Antibody Fv variants against yeast PHO85 cyclin-9

The target is the cyclin N-terminal domain of PHO85 cyclin-9 from Saccharomyces cerevisiae.

Target sequence: EMIQFLATSTASIIKIRENNNPIQGCRPPDLSIFIKNVVIQSNVQTPTLMATSVYLNKLKSVIPKNVYGINTTRHRIFLGCLILAAKTLNDSSPWNKHWTTYTEGLLRIREVNTIERELLEYLNWDVR

Starting Fv, numbered sequentially along each chain: VH: EVQLVESGGGLVQPGGSLRLSCAASGFTSSGYPMNWVRQAPGKGLEWVGEIDIKLQGYTTHYAESVKGRFTISRDDSKNSLYLQMNSLKTEDTAVYYCARDLSSNRLIYSKKNDDAPWGQGTTVTVSS VL: DIVMTQTPLSLSVTPGQPASISCKSSQSLDKGNGYLYLNWVLQKPGQSPQRLIYEISKRVSGVPDRFSGSGSGTDFTLKISRVEAEDVGVYYCMQSLDDITFGQGTKLEIK

Co-folded model of the target and the binder:
Amino acid sequence: EMIQFLATSTASIIKIRENNNPIQGCRPPDLSIFIKNVVIQSNVQTPTLMATSVYLNKLKSVIPKNVYGINTTRHRIFLGCLILAAKTLNDSSPWNKHWTTYTEGLLRIREVNTIERELLEYLNWDVR
Amino acid sequence: EVQLVESGGGLVQPGGSLRLSCAASGFTSSGYPMNWVRQAPGKGLEWVGEIDIKLQGYTTHYAESVKGRFTISRDDSKNSLYLQMNSLKTEDTAVYYCARDLSSNRLIYSKKNDDAPWGQGTTVTVSS
Amino acid sequence: DIVMTQTPLSLSVTPGQPASISCKSSQSLDKGNGYLYLNWVLQKPGQSPQRLIYEISKRVSGVPDRFSGSGSGTDFTLKISRVEAEDVGVYYCMQSLDDITFGQGTKLEIK
């Protein structure tokens, strides 16, 4: 299904390096579950999900091979691509504050802002 | 080489105003949040505030001790950061440093973990 | 504001001996999101501050491996396994979860 396809696409983008100092109980939700929950809560439509997959593919082609993520990087990449797709295709897309609530506490507004900034730099401001 | 150079410090009377500048070279400052940090004589470091990038609306955040009196701005075309200080008090006497993004919060990491040096500082003395 | 409290405020260490600095935050720096918001900054005599450690335990490029950071929640520690003369300076913990705040600093001197 679309959710599983998006999860697989997102996971393929980047290698994850575990934190040197793991924190008990600090585990993100499963990526597929996170994606499903955010999509449901944000109520985005199929064209937005298709655009998200296009951004994920573009990101995969431009990320250098000598980089890595942390336990939540894949979740953050998906969210960022979804936000960019929503803002590009929909004049009434939610503000970043509302996107933070869809993550059920995983991310705060400062972190969402950082995600947008970094993704646009990698996509070279080419989000069409 | 990456470099930050502060200027504009000097002696000013209580209630006066002063404008500090920070010139960046060796990197494009427009892609980074920027910070002011100060250090009173013989004391520790105190964060003054930060300014986000254009994508984030140039949003500013200030320490409570300076809120309402200090204004941070930037001119990306000049690769420069500014601190406008009004209603100066004797307790504002300090060396003022500019620093690139002090948050280590990133979406993607590389094995080469660069860090920008802080500037050398500029001294502000508020005295009768 | 998150208050960062360092102990001790001053250390005098014989060269070659270990040193340990504690930092406590007034609230948990763990938000369950995998990000680690604790940094260590060193200011050597006559110099500007420089970051040593980010994300609790990760060394900035060029920082010797005798420096190690650890901790979680509200309690954090910087350790120097064998102090050298070049390690003299003031060490600050710094949190980046919210508006940046620093600890009071710990002055490290050679005995």

All structures and outcomes below are computed from a model rather than measured, so they are plausible but untested predictions.

1. Light N33S ranks far better than the starting design and is carried forward. In CDR-L1, the asparagine hydrogen-bonds to target E111 and the backbone of L106, while its own backbone bonds to target T72 and R76. With serine the pose shifts: light S33 bonds to target R76 and E111, heavy D52 reaches target N113, and heavy L55 meets target K87. A smaller polar side chain may let the whole Fv settle more comfortably.

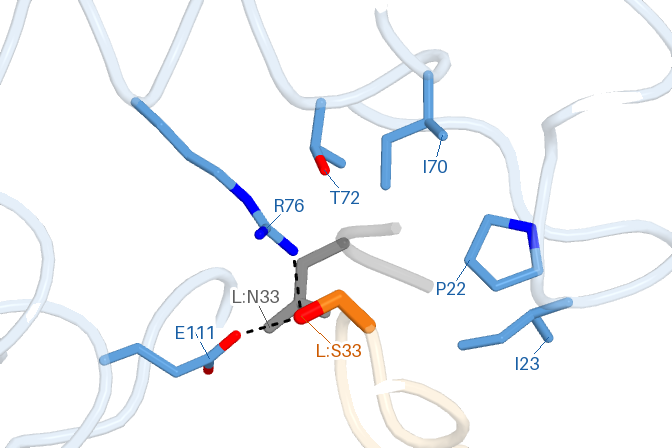
Light N33S near target T72, R76 and E111, with the old binder laid onto the new pose (old side chain gray, new orange, target residues blue). Only one of the repeated predictions is pictured each time, with dashes for its possible hydrogen bonds; some don't hold up in repeat predictions, and the text doesn't count them.

2. Heavy N105R, heavy R106Y and light I100K together rank far worse than the best design so far. Beforehand, heavy R106 in CDR-H3 forms salt bridges with target E118 and E121, heavy N105 grazes target T114 and E118, and light I100 rests against target R110. The mutant cannot be placed reliably, so its contacts are unknown. Lost salt bridges, or a lysine beside a target arginine, could contribute.

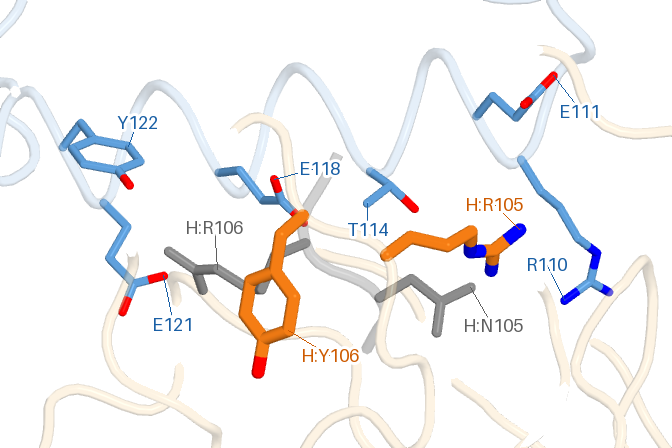
Heavy R106Y and N105R, shown with target T114, E118, E121 and Y122.

3. Combining heavy Q56H, heavy L107V and light K31L is computed to be probably unfavorable. The histidine keeps a hydrogen bond to target E116 but loses those that glutamine makes to target R117 and the N113 backbone. The shorter valine retains its backbone bonds yet no longer reaches target E111 or T114. Light L31 replaces a like-charge encounter with target R108 by packing, which apparently does not offset the losses.

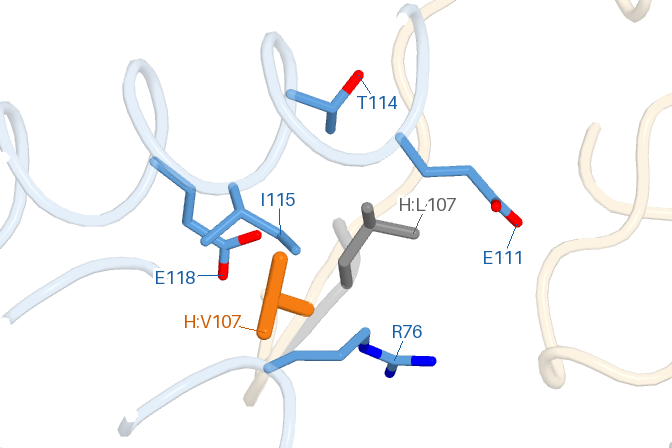
Heavy L107V among target R76, E111, T114, I115 and E118.

4. With heavy Q56N, heavy L107I and light S33N, predicted affinity is far lower. No dependable pose emerges to explain why. The set shortens the glutamine that bonds to target N113, E116 and R117, moves the branch point of the leucine lying against target T114 and I115, and undoes the first mutation. That reversal is a reasonable suspect, though its share is not isolated here.

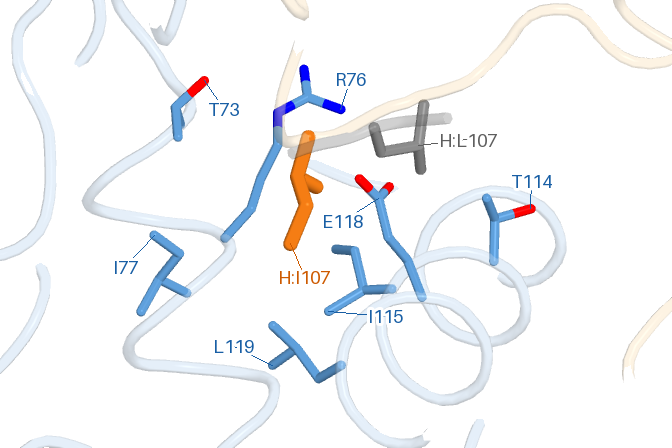
Heavy L107I, shown with target R76, I77, I115, E118 and L119.

5. Heavy G31R, heavy D52E and light G32N are jointly predicted to be beneficial, and all three join the best design so far. Where glycine only brushes target W125, heavy R31 in CDR-H1 lies against it, and heavy I53 now does too. Heavy E52 preserves the hydrogen bond to target N113, while light N32 makes only glancing contact around target L106. Better coverage of the tryptophan is a plausible reason, but no single mutation can take the credit.

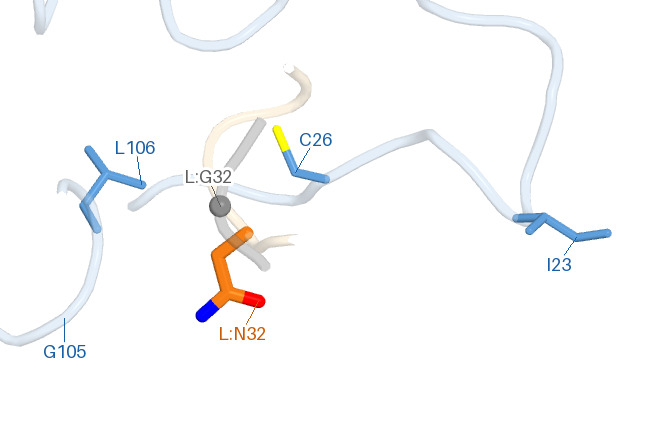
Light G32N beside target I23, C26, G105 and L106.

6. Light D99N probably ranks worse and is set aside. Both aspartate and asparagine at this CDR-L3 position only skim target R110, but neighboring light D98 loses its backbone hydrogen bond to that arginine. Removing a negative charge near a basic residue may also cost some attraction.

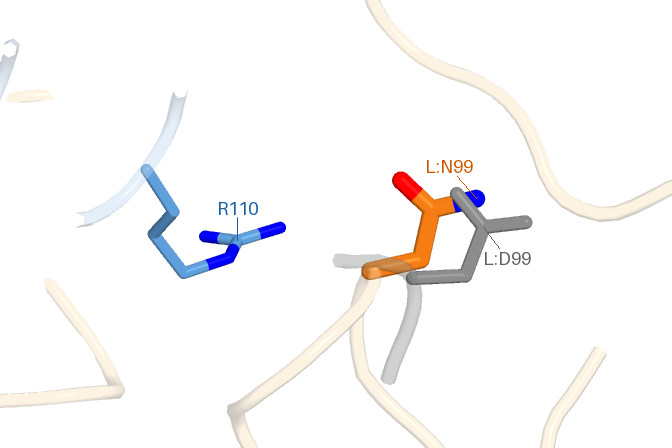
Light D99N next to target R110.

7. Light Y37F is predicted to be neutral, so the best design so far is unchanged. The CDR-L1 tyrosine both leans on target E111 and hydrogen-bonds to it, whereas phenylalanine keeps only the packing. Either the hydroxyl is worth little, or new contacts elsewhere, such as light L36 against target I23, make up for it.

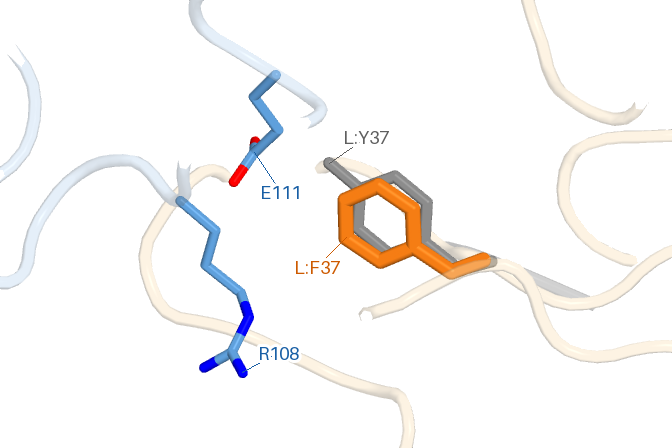
Light Y37F near target R108 and E111.

8. Light Y37D is expected to be a stronger binder and becomes the best design so far. The aspartate gives up the tyrosine's contacts with target E111 and makes no lasting ones itself, so direct contacts do not explain the gain. Nearby, light S33 acquires a backbone-to-backbone hydrogen bond with target L106, suggesting an indirect effect on how CDR-L1 sits.

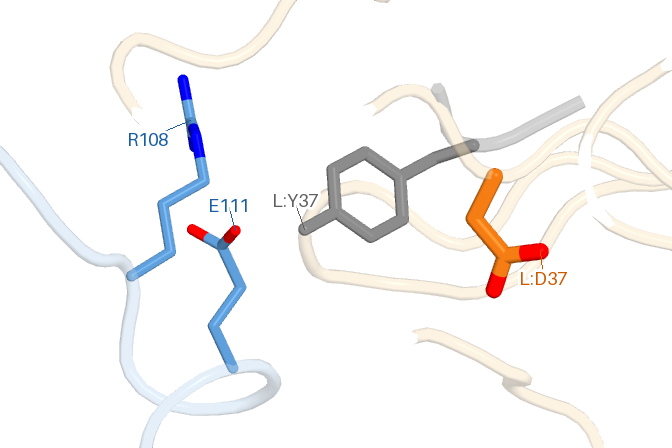
Light Y37D near target R108 and E111.

9. The mutant carrying heavy R31D, heavy R106L and light N32V ranks worse. Heavy D31 still touches target W125, although heavy I53 no longer does. Heavy L106 gains a backbone bond to target R76 but cannot replace the arginine's salt bridge with target E121. Light V32 stays against target L106 while losing the amide's hydrogen bond to the target G105 backbone. Stripping polar groups from these two loops may account for the decline.

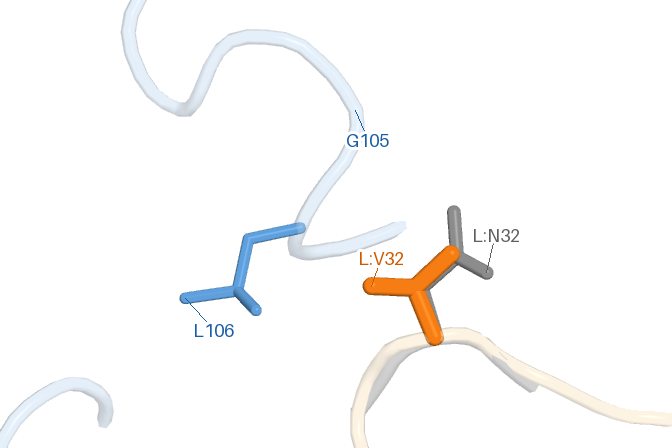
Light N32V beside target G105 and L106.

10. Heavy E50H is predicted to be deleterious. The CDR-H2 glutamate forms a salt bridge with target R110, whereas histidine finds no stable partner on the target. Heavy S103 picks up a hydrogen bond to that arginine, but light D98 loses one, and CDR-L1 loses contacts with target L106. Because this mutation is tested alone, it is good evidence that the model favors the acid here.

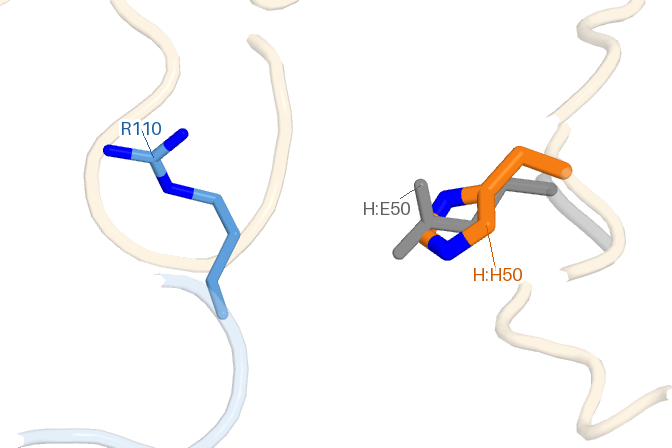
Heavy E50H next to target R110.

11. Heavy T28N, heavy L55R and light D99N together rank slightly better, and all are kept. At heavy position 55, arginine retains the backbone bond to target K87 and exchanges leucine's packing for a salt bridge with target E116. Heavy position 28 has no persistent target contact either way, and light position 99 remains at the fringe of target R110. Since light D99N alone is probably unfavorable in mutant 6, the new charge pair is the likeliest source of this small gain, though it is not tested separately.

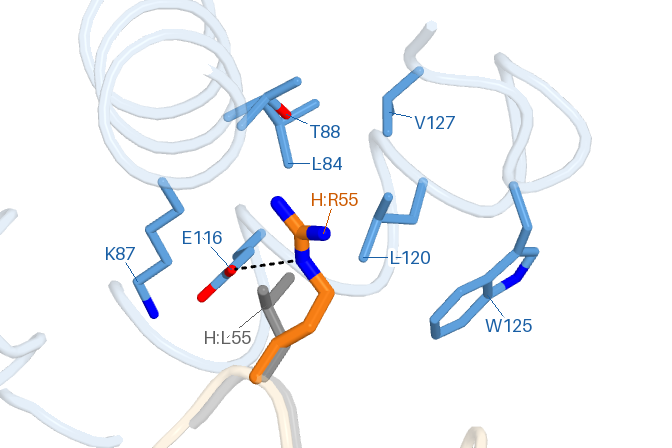
Heavy L55R among target K87, T88, E116, L120 and W125.

12. Light N32R leaves predicted affinity about the same and is not adopted. Like asparagine, arginine bonds to the backbone of target G105 and rests on target L106, and it also reaches the target E104 backbone. Further contacts appear elsewhere, while heavy I108 leaves target I77. The cost of ordering a long, flexible side chain may cancel what it adds.

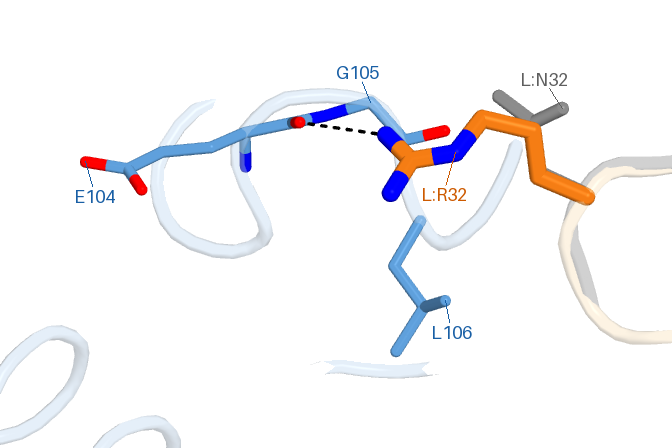
Light N32R alongside target E104, G105 and L106.

13. Heavy G57R, heavy D114P and light N32R are computed to be neutral as a set, and none is retained. Heavy R57 lies against target W95, which glycine hardly reaches, and bonds to the target S93 backbone, but it brings positive charge close to target K87. Heavy position 114 makes no steady contact before or after. Light R32 bonds to the backbone of target E104 instead of G105, and light S33 loses its backbone bond to target L106. Gains and losses seem to balance.

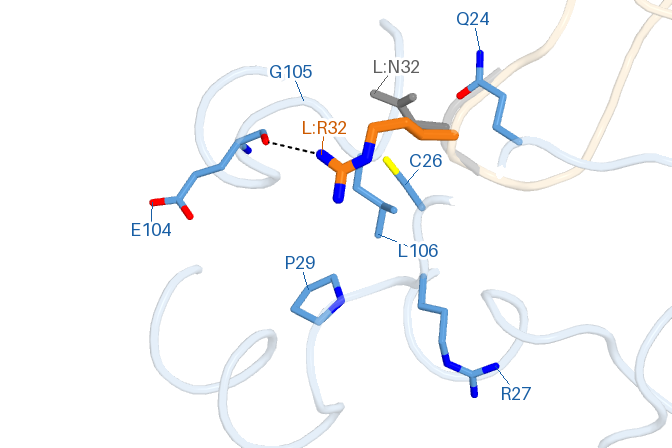
Light N32R with target C26, R27, E104, G105 and L106.

14. Heavy E52G, heavy Q56H and light S33N give a mutant expected to be a weaker binder. Glycine removes the hydrogen bond to target N113. Histidine keeps a bond to target E116 and adds one to N96, but drops those to target R117 and the N113 backbone. The pose shifts, and light N33 sits against target C26 and T72 without serine's bond to target E111. This agrees with a preference for serine, although the CDR-H2 losses could matter as much.

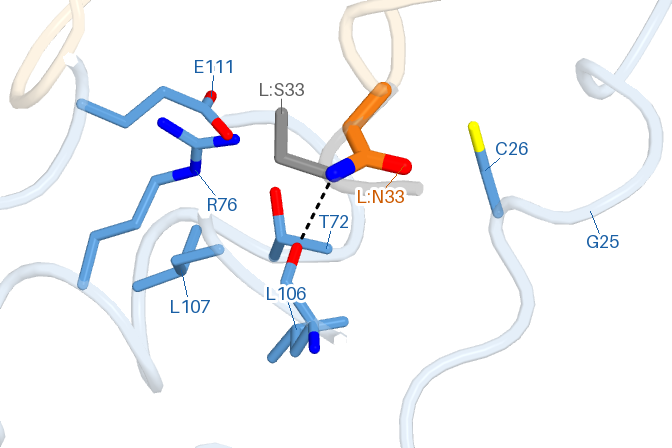
Light S33N among target C26, T72, L106 and E111.

15. Light G34I is computed to be unfavorable. The glycine lies just within reach of target P22, I23, C26 and I70. Isoleucine makes firmer contact with target I70, but light N32 loses its hold on target G105 and L106, and heavy L107 stops packing against target R76. A bulky, branched residue may disturb a loop shape that glycine allows.

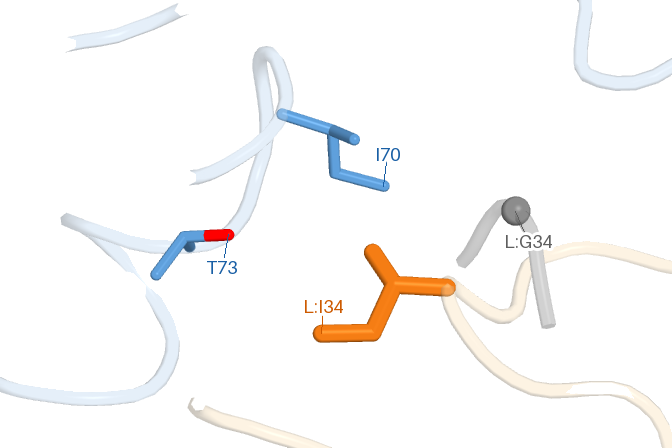
Light G34I near target I70 and T73, with the old binder laid onto the new pose.

16. For heavy R31E, E50Y and R106Q together, predicted affinity is lower. Heavy E31 stays on target W125. Heavy Q106 engages target R76, E111, T114, I115 and E118, whereas the arginine in the best design so far only grazes E118. However, heavy Y50 replaces the salt bridge to target R110 with a hydrogen bond and packing, and heavy I108 and Y109 lose hydrophobic contacts. As in mutant 10, losing the acid at heavy position 50 may be part of the cost.

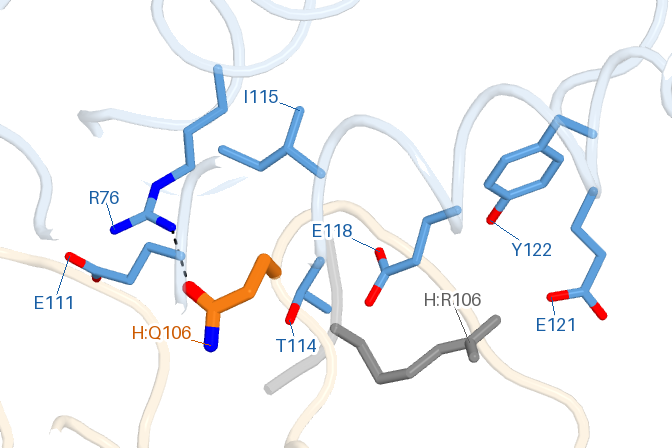
Heavy R106Q among target R76, E111, T114, I115 and E118.

17. Heavy R31Y, heavy Y109R and light S33F are predicted to be deleterious in combination. Heavy Y31 maintains contact with target W125. Heavy R109 leaves the tyrosine's site on target P64, V67 and Y122 for target Y68, G69 and I70. Light F33 spreads across target C26, R27, P28, T72 and L106 but lacks serine's hydrogen bonds to target E111 and L106. Broader packing there apparently fails to repay the lost polar and aromatic contacts.

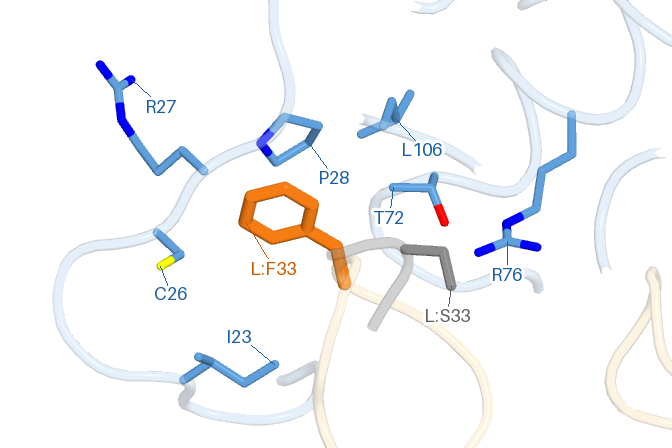
Light S33F among target C26, R27, P28, T72 and L106.

The best design overall is mutant 11, which ranks far better than the start and has a confidently predicted interface. It carries heavy T28N, G31R, D52E and L55R, with light G32N, N33S, Y37D and D99N.

Final sequence: VH: EVQLVESGGGLVQPGGSLRLSCAASGFNSSRYPMNWVRQAPGKGLEWVGEIEIKRQGYTTHYAESVKGRFTISRDDSKNSLYLQMNSLKTEDTAVYYCARDLSSNRLIYSKKNDDAPWGQGTTVTVSS VL: DIVMTQTPLSLSVTPGQPASISCKSSQSLDKNSGYLDLNWVLQKPGQSPQRLIYEISKRVSGVPDRFSGSGSGTDFTLKISRVEAEDVGVYYCMQSLDNITFGQGTKLEIK

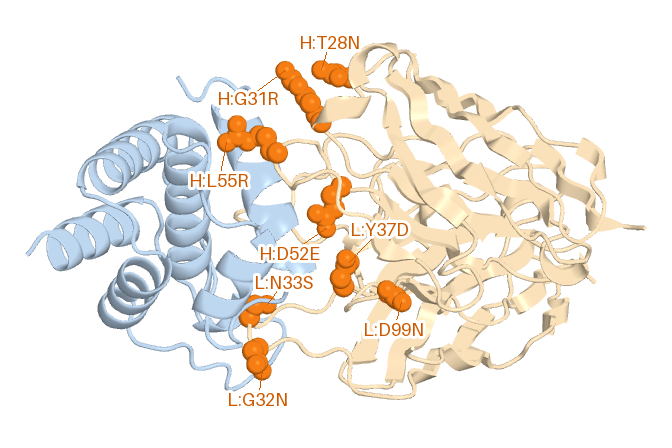
The final complex, with the target pale blue, the binder pale orange and side chains that differ from the start as orange spheres.

Against this target, the predictions favor a compact, polar CDR-L1. The clearest preference is serine at light 33, bonding to target T72, L106 and E111. Glycine is preferred to isoleucine at light 34, and aspartate to an aromatic ring at light 37. Light 32 accepts asparagine or arginine, both able to donate hydrogen bonds to the target backbone around G105.

Along the target helix from R110 to Y122, they favor complementary charges and hydrogen bonds, most clearly glutamate at heavy 50 facing target R110. The modelled interface also pairs heavy D101 with target R117, heavy R55 with target E116, and heavy E52 and Q56 with target N113. Heavy L107, I108 and Y109 supply hydrophobic bulk against target I63, V67, I77, I115, L119 and Y122, while heavy R31 and I53 cover target W125. Apart from heavy E50, these roles rest on contacts or grouped mutations and are less certain.

The predictions argue against enlarging light 33 or 34 and against removing the acid at heavy 50. More tentatively, they discourage replacing heavy Q56, R106, L107 or Y109. Extra contacts at one position tend not to be rewarded when existing hydrogen bonds or packing are lost elsewhere.